An arginine in a loop, just ahead of a beta strand, is the landmark of this site, offering both a positive charge and a long side chain to lean against. Beyond the strand lies a patch rich in proline, and beside it a helix carrying another arginine. The target is a DUF6950 domain-containing protein from Methylobacterium, possibly just one domain of it, and the binder is a 91-residue minibinder. All the structures and binding outcomes that follow come from computation, and none from measurement.

The target sequence: MRSPPPDTAVLLVDHLRAGSRTPFAWGTCDCALWAADWVKARCGIDPAGGLRGRYRTAIGAGRHIRRLGGFVAQVRGLMASAGFAETREPAIGDVAVVDTPVGPALAIRTRTGWAAKAERGVICAPFPVLAAWSLA

The starting binder: NQIIIIEEPSEESKSLITVLEFLQRFARRRRRREEEPEDFDEEELENYRFLLRLLRWAKRQNPDLKNVNIKIVFTDGSTHEVTIPLSGVFQ

In silico complex, binder last:
Amino acid sequence: MRSPPPDTAVLLVDHLRAGSRTPFAWGTCDCALWAADWVKARCGIDPAGGLRGRYRTAIGAGRHIRRLGGFVAQVRGLMASAGFAETREPAIGDVAVVDTPVGPALAIRTRTGWAAKAERGVICAPFPVLAAWSLA
Amino acid sequence: NQIIIIEEPSEESKSLITVLEFLQRFARRRRRREEEPEDFDEEELENYRFLLRLLRWAKRQNPDLKNVNIKIVFTDGSTHEVTIPLSGVFQ
């Protein structure tokens, strides 16, 4: 595992707590945007800047996803345009599209698995990875 | 294999704990006569469906998995943790 920047663990705990306190809302804090906020905070680059506030429902989000060829394809395009490289060895604090009980989500690498925003809090589990990016 | 749910404490959280404890008892029942439907309100039913979705997902990821540990970590520092034997849930 690559070594994360020194403050990653402290900042990640804060982001997990903020996610658990923030109600799930499509287009503001959802299964993609919660982790995109982390990327913006850590790197100063917002891969989701063109999507924030552009949908307010699951149906609206699904239309964006289908038009772009699926969620993994959408995130690949956004992360590549933002200058982030894919990795097969994500470090703590890196991000990935993972498989969850309700479909793919953008998640943040923790020590033991992946943290994803859900309709109920934040769920940390060993979610299978579909694609991952280095934030270095 | 552990699933962690990080959540704000609330009345809805008490509902989740209630349902989680029920599911543990249900999964550990020795005899099949305990098919008793419960009087879950709407929120408890939503939590029950949520927890079943997590358990089905876990089983799909590893069909040989025998137990799932679910831990709720509240932002006030309190926790609730149960282990659910999957054989008692999916027969």
């Amino acid at each position: 595992m690559r070594s994360p920047p020194p403050d990653t663990a402290v900042l990640l705990v804060d982001h997990l707590r903020a996610g658990s306190r923030t109600p799930f809302a499509w287009g503001t804090c959802d299964c993609a945007l919660w982790a995109a906020d982390w990327v913006k905070a850590r790197c100063g680059i917002d891969p989701a800047g063109g999507l924030r506030g552009r949908y307010r429902t699951a149906i609206g989000a699904g239309r964006h996803i289908r038009r772009l060829g699926g969620f993994v394809a959408q995130v690949r395009g956004l992360m590549a345009s933002a200058g982030f490289a894919e990795t097969r060895e994500p470090a703590i604090g890196d991000v990935a599209v993972v498989d969850t009980p309700v479909g793919p989500a953008l998640a943040i690498r923790t020590r033991t698995g992946w943290a994803a925003k859900a309709e109920r809090g934040v769920i940390c589990a060993p979610f299978p990875v579909l694609a991952a990016w280095s934030l270095a | 294999n552990q699933i962690i749910i990080i959540e704000e404490p609330s009345e809805e959280s008490k509902s989740l704990i209630t349902v989680l404890e029920f599911l543990q008892r249900f999964a550990r029942r020795r005899r099949r006569r305990e098919e008793e439907p419960e009087d879950f309100d709407e929120e408890e039913l939503e939590n029950y469906r949520f927890l079943l979705r997590l358990l089905r997902w876990a089983k799909r990821q590893n069909p040989d998995l025998k137990n799932v540990n679910i831990k709720i970590v509240f932002t006030d520092g309190s926790t609730h943790e149960v282990t659910i034997p999957l054989s008692g849930v999916f027969q």

The landmark arginine is the target's R120. At the start, the binder's first strand pairs with the target's strand, with backbone hydrogen bonds from I4 to target C124 and from I6 to target V122. The binder's second helix lays F50 against target R120 and I123, and W57 across the patch around target P101 and P128. Each trial makes a mutation in the incumbent, the best binder so far, and is judged against it.

What does L54N do? The binder's L54, on the second helix, only grazes target P101 and I123. The mutant is predicted to bind more weakly. Asparagine grazes the same residues, so the contacts do not explain the loss. A polar amide may suit these nonpolar neighbors less well in this particular design, but that is a tentative reading.

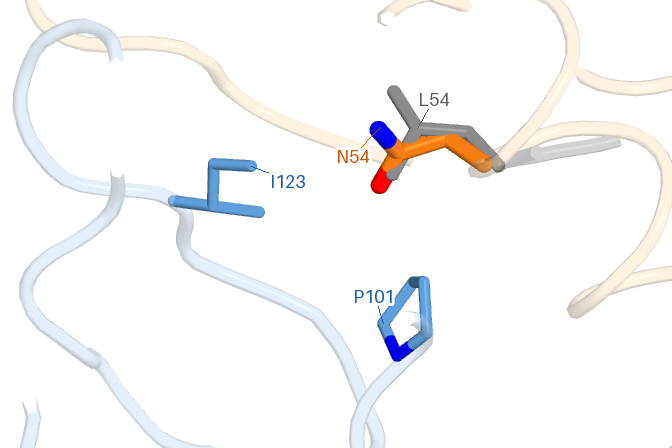
L54N beside target P101 and I123, with the old side chain in gray, the new one in orange and target residues in blue. Dashes in these pictures mark polar contacts in a single prediction; the text follows the consensus of the predictions, so the two can differ.

How does Q2L fare, given that the binder's Q2, in the first strand, brushes target C124, A125 and P126? Predicted affinity is about the same. Leucine makes equally faint contact with those residues, and the extra hydrophobicity presumably has little to bury itself against.

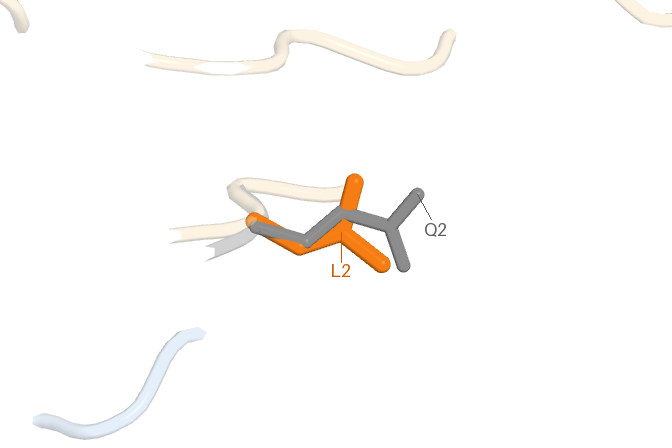
Q2L, with no target residue near enough to be drawn.

What about I3L, one step along the strand? The binder's I3 lightly touches target I123, C124 and A125. Predicted binding is weaker. Leucine still grazes C124 and A125 but no longer I123. Elsewhere, binder I6 gains contact with target C124, while binder R53 and Q61 come away from target P101 and P128. Isoleucine branches at its beta carbon, which favors an extended backbone, so it may hold this strand in place better than its isomer does.

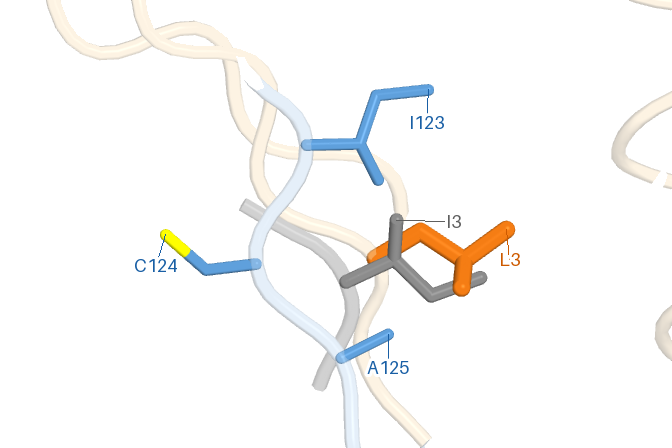
I3L alongside target I123, C124 and A125.

What follows from the charge reversal E8R? The binder's E8, in the loop after the first strand, lies against target R21 and forms a salt bridge with it. This variant is expected to be a weaker binder. The bridge is gone, and the new arginine just skims target S20 and R21. The likely trouble is a bulky positive group within reach of another arginine, and the lost bridge need not be the cause.

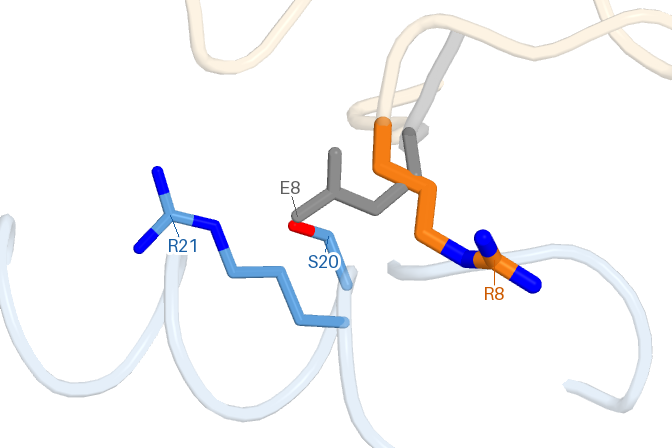
E8R near target S20 and R21.

And N47Y, where the binder's N47 reaches from the second helix to hydrogen-bond with target R120? Predicted affinity hardly moves. Tyrosine rests against R120 in place of that bond. Binder E43 and E46 gain salt bridges to R120 as E7 loses its own, and binder I3 settles against target A125. The arginine seems able to swap partners with little net effect, and N47 stays.

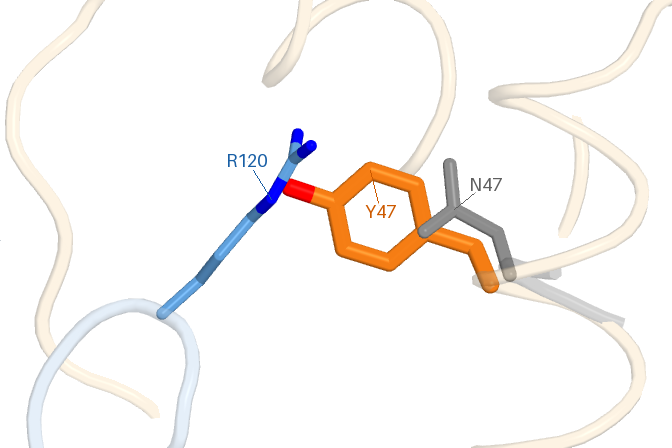
N47Y beside target R120.

Where does L54M lead? The binder's leucine, as before, has only a light touch on target P101 and I123. No real change in binding is predicted. Methionine does make firmer contact with I123, but one flexible nonpolar side chain apparently serves about as well as the leucine it replaces. A new contact is not automatically a gain.

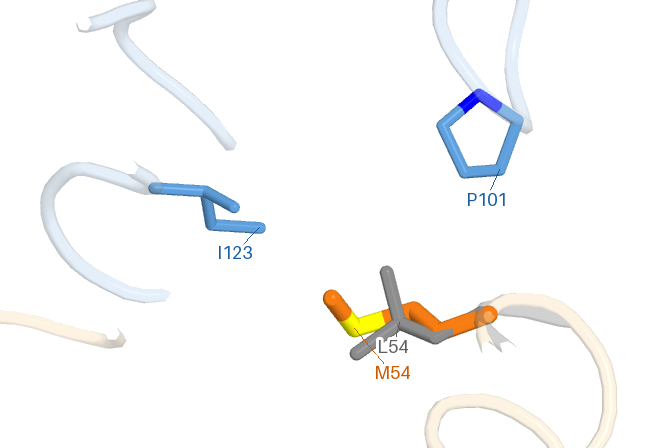
L54M with target P101 and I123.

What happens with E8K, which again replaces the binder glutamate that is salt-bridged to target R21? The variant is predicted to bind about as tightly as the incumbent. Lysine brushes target S20 and makes no contact with R21. The salt bridge therefore looks dispensable. Perhaps lysine is tolerated where arginine was not because it keeps its charge clear of R21.

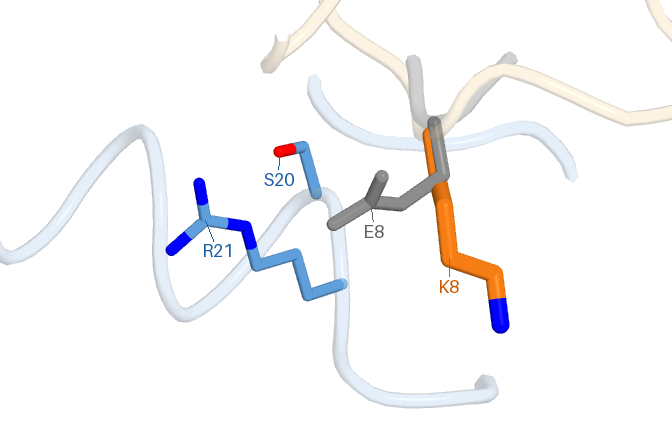
E8K near target S20 and R21.

What is the effect of E7M? The binder's E7 ends the first strand, lying along target R120 and forming a salt bridge with it. The mutant is predicted to bind more tightly, and it becomes the incumbent. Yet methionine gives up those contacts and merely grazes target S20, so the contacts offer no clear reason. One possibility is that the glutamate's bridge never repaid the cost of stripping water from a charge at the edge of the paired strands.

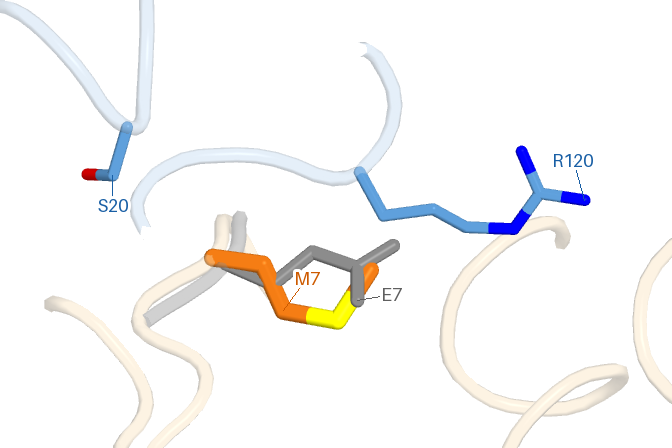
E7M with target S20 and R120.

With M7 carried forward, what does D41S do? The binder's D41 sits in a loop and has no lasting contact with the target. Predicted binding is essentially unchanged. Serine makes no lasting contact either, which suggests that this charge matters little to the interface.

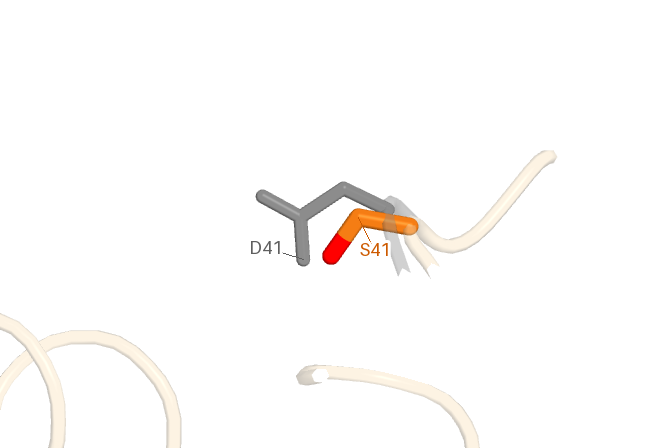
D41S, with no target residue close enough to appear.

How does the site take E46R, when the binder's E46, on the second helix, is in faint contact with target R120? Predicted affinity stays about level. The new arginine puts a positive charge close to R120, which would ordinarily be unfavorable. Water may screen the pair, or the long side chains may have room to accommodate each other.

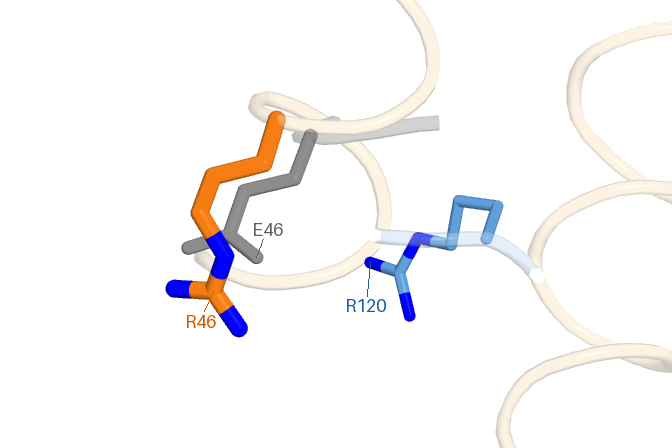
E46R next to target R120.

What comes of N1M, at the binder's amino terminus, where the asparagine has no persistent target contact? This design is expected to be a stronger binder and takes over as the incumbent. Methionine lies against target P126. A proline ring is a small nonpolar surface, and covering it with a flexible hydrophobic side chain plausibly extends the interface past the end of the strand pairing.

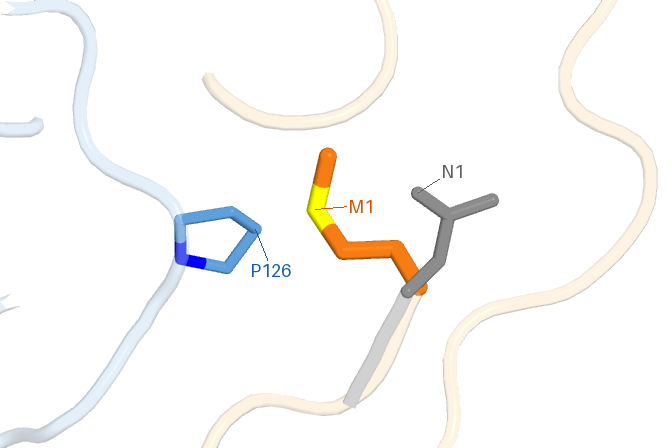
N1M beside target P126.

What does E46R do in a binder carrying both M1 and M7? Binder E46 still only brushes target R120. Once more, predicted binding is about the same. The arginine again sits near R120, and this time binder E12 gains a salt bridge to that target residue. The bridge may offset some repulsion, although the earlier trial was neutral without such a gain.

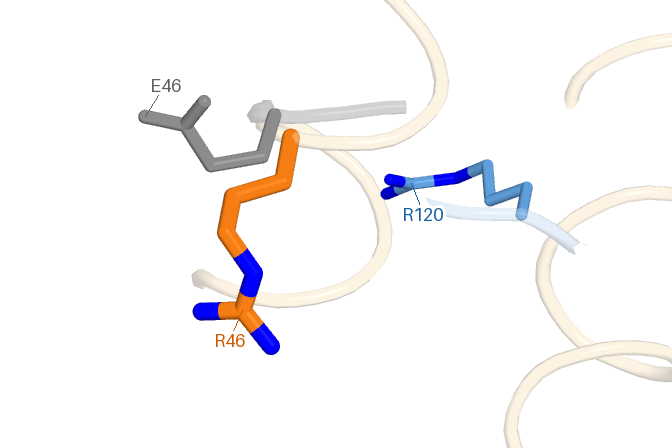
E46R and target R120, in the binder carrying M1 and M7.

And L54N in this incumbent, where the binder's L54 now rests firmly on target P101? Predicted affinity is little changed, unlike the result in the starting design. Asparagine keeps the contact with P101. Binder E12 gains contact and a salt bridge with target R120, and binder R53 a salt bridge with target E119, while binder I3 and T75 lose their contacts with target A125 and R21. These shifts may balance out. The same mutation can evidently have different predicted effects in different backgrounds, so leucine is no fixed requirement here.

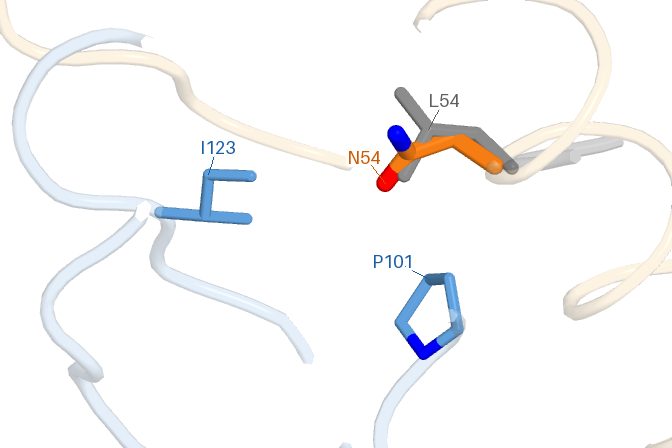
L54N with target P101 and I123, in the binder carrying M1 and M7.

What does E8P bring, in place of the binder glutamate that contacts and pairs with target R21? The model predicts much the same binding. Proline only skims target S20, and binder W57 loses contact with target P128. As with lysine, the salt bridge goes without evident cost, and the loop seems to accept a more rigid backbone.

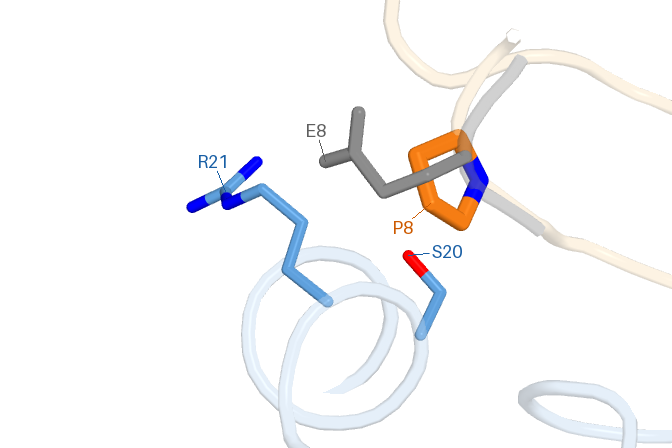
E8P near target S20 and R21.

How does I17P turn out, in the binder's first helix, where I17 makes no regular contact with the target? It is expected to be neither a stronger nor a weaker binder. Proline also stays off the target. Binder M7 gains contact with target R120, while binder W57 and T75 lose theirs with target P128 and R21. Proline usually disrupts helices, so a neutral binding prediction should not be taken as assurance about the stability of the fold.

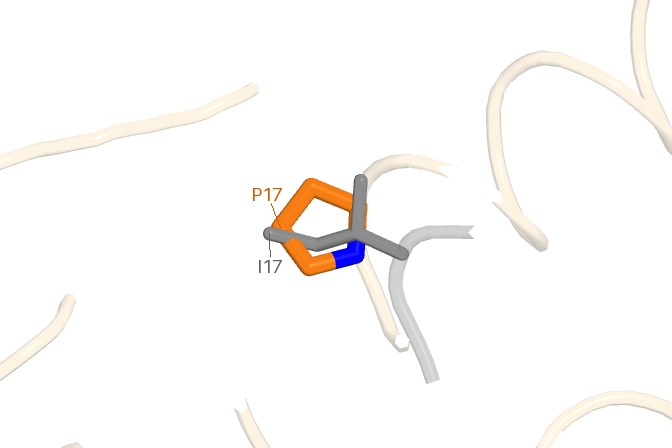
I17P, with no target residue near enough to be shown.

What does I3D do to the first strand, where the incumbent's I3 now sits against target A125? Predicted binding is far weaker. Aspartate only grazes target C124, A125 and P126, and the strand pairing slips by one residue. Binder I5 takes over from I4 in hydrogen-bonding to target C124, and binder M7 now bonds to the backbone of target V122. M7 also meets target L16, while binder I6 loses its hold on target L16 and S20. Aspartate is charged and a poor strand former, a bad match for this nonpolar stretch. Together with I3L, this suggests that the beta-branched isoleucine helps to seat the strand.

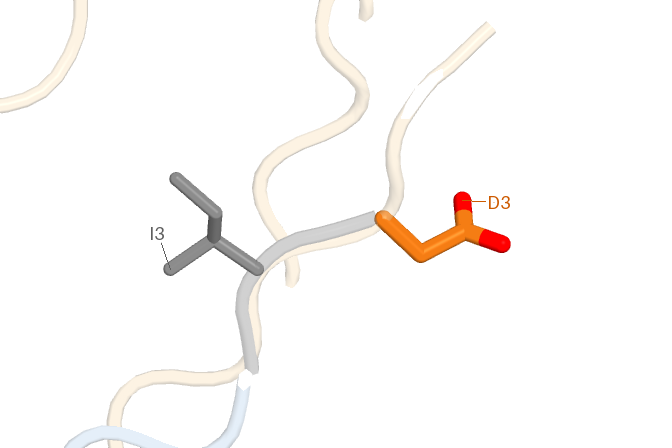
I3D, with the old binder laid onto the new pose and no target residue close enough to be drawn.

What about V89L, in a loop near the binder's carboxyl terminus, where valine has no sustained target contact? Predicted affinity is comparable to the incumbent's. Leucine finds no target partner either, as one might expect of a conservative change away from the interface.

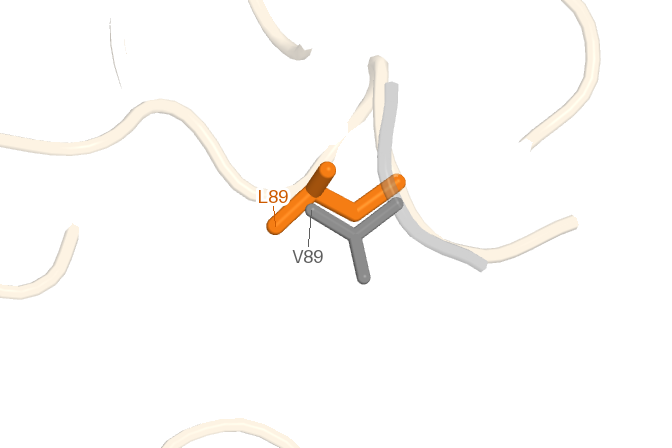
V89L, with no target residue within drawing range.

And what of T18I, given that the binder's T18, on the first helix, has no enduring contact with the target? Predicted binding holds roughly steady. Isoleucine likewise stays out of contact. Binder E12 gains a salt bridge with target R120, and W57 gains a hydrogen bond to the backbone of target D99 while leaving P128. These indirect adjustments appear to add up to little.

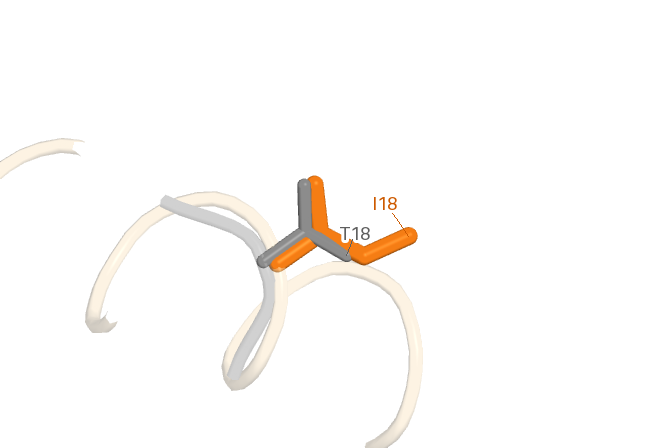
T18I, with no target residue close enough to be shown.

The best design overall is thus the starting binder with N1M+E7M. It is predicted to bind far more tightly than the start, and its interface is modelled with confidence.

The final binder: MQIIIIMEPSEESKSLITVLEFLQRFARRRRRREEEPEDFDEEELENYRFLLRLLRWAKRQNPDLKNVNIKIVFTDGSTHEVTIPLSGVFQ

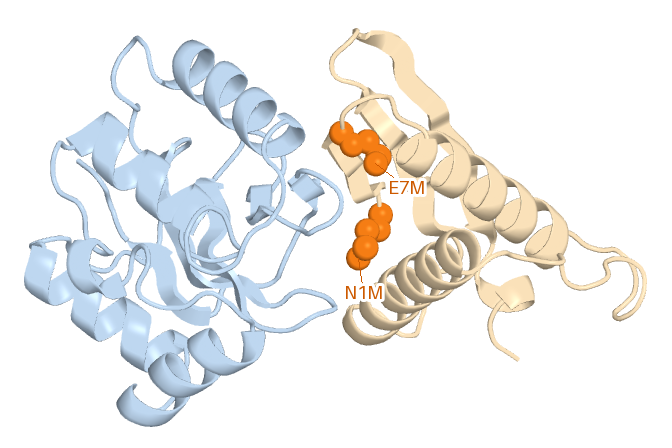
The whole final complex, with the target in pale blue, the binder in pale orange and the side chains that differ from the start as orange spheres.

What, then, does this target want? The predictions favor a strand paired in register with its own, with binder I4 and I6 hydrogen-bonded to the backbone of target C124 and V122, and the I6 side chain against target L16 and S20. They favor isoleucine at binder position 3, over target A125, and methionine at position 1, over target P126. At position 7 they prefer uncharged methionine to glutamate, even at the price of a salt bridge.

On the binder's second helix, the modelled interface uses aromatic side chains: F50 against target R120 and I123, and W57 across target T100, P101, F127 and P128. Like I4 and I6, these were never mutated, so their importance is inferred from their contacts. Binder N47 hydrogen-bonds to target R120, though tyrosine does about as well. Binder L54 and Q61 lie against target P101 and P128 respectively, and E8 and T75 meet target R21.

The predictions argue against aspartate above all at binder position 3, and against even leucine there. They also disfavor arginine at position 8, and asparagine at position 54 in the starting background. Charge pairing with the target's arginines appears negotiable, and the gains in predicted affinity come from nonpolar side chains at the two ends of a well-seated strand.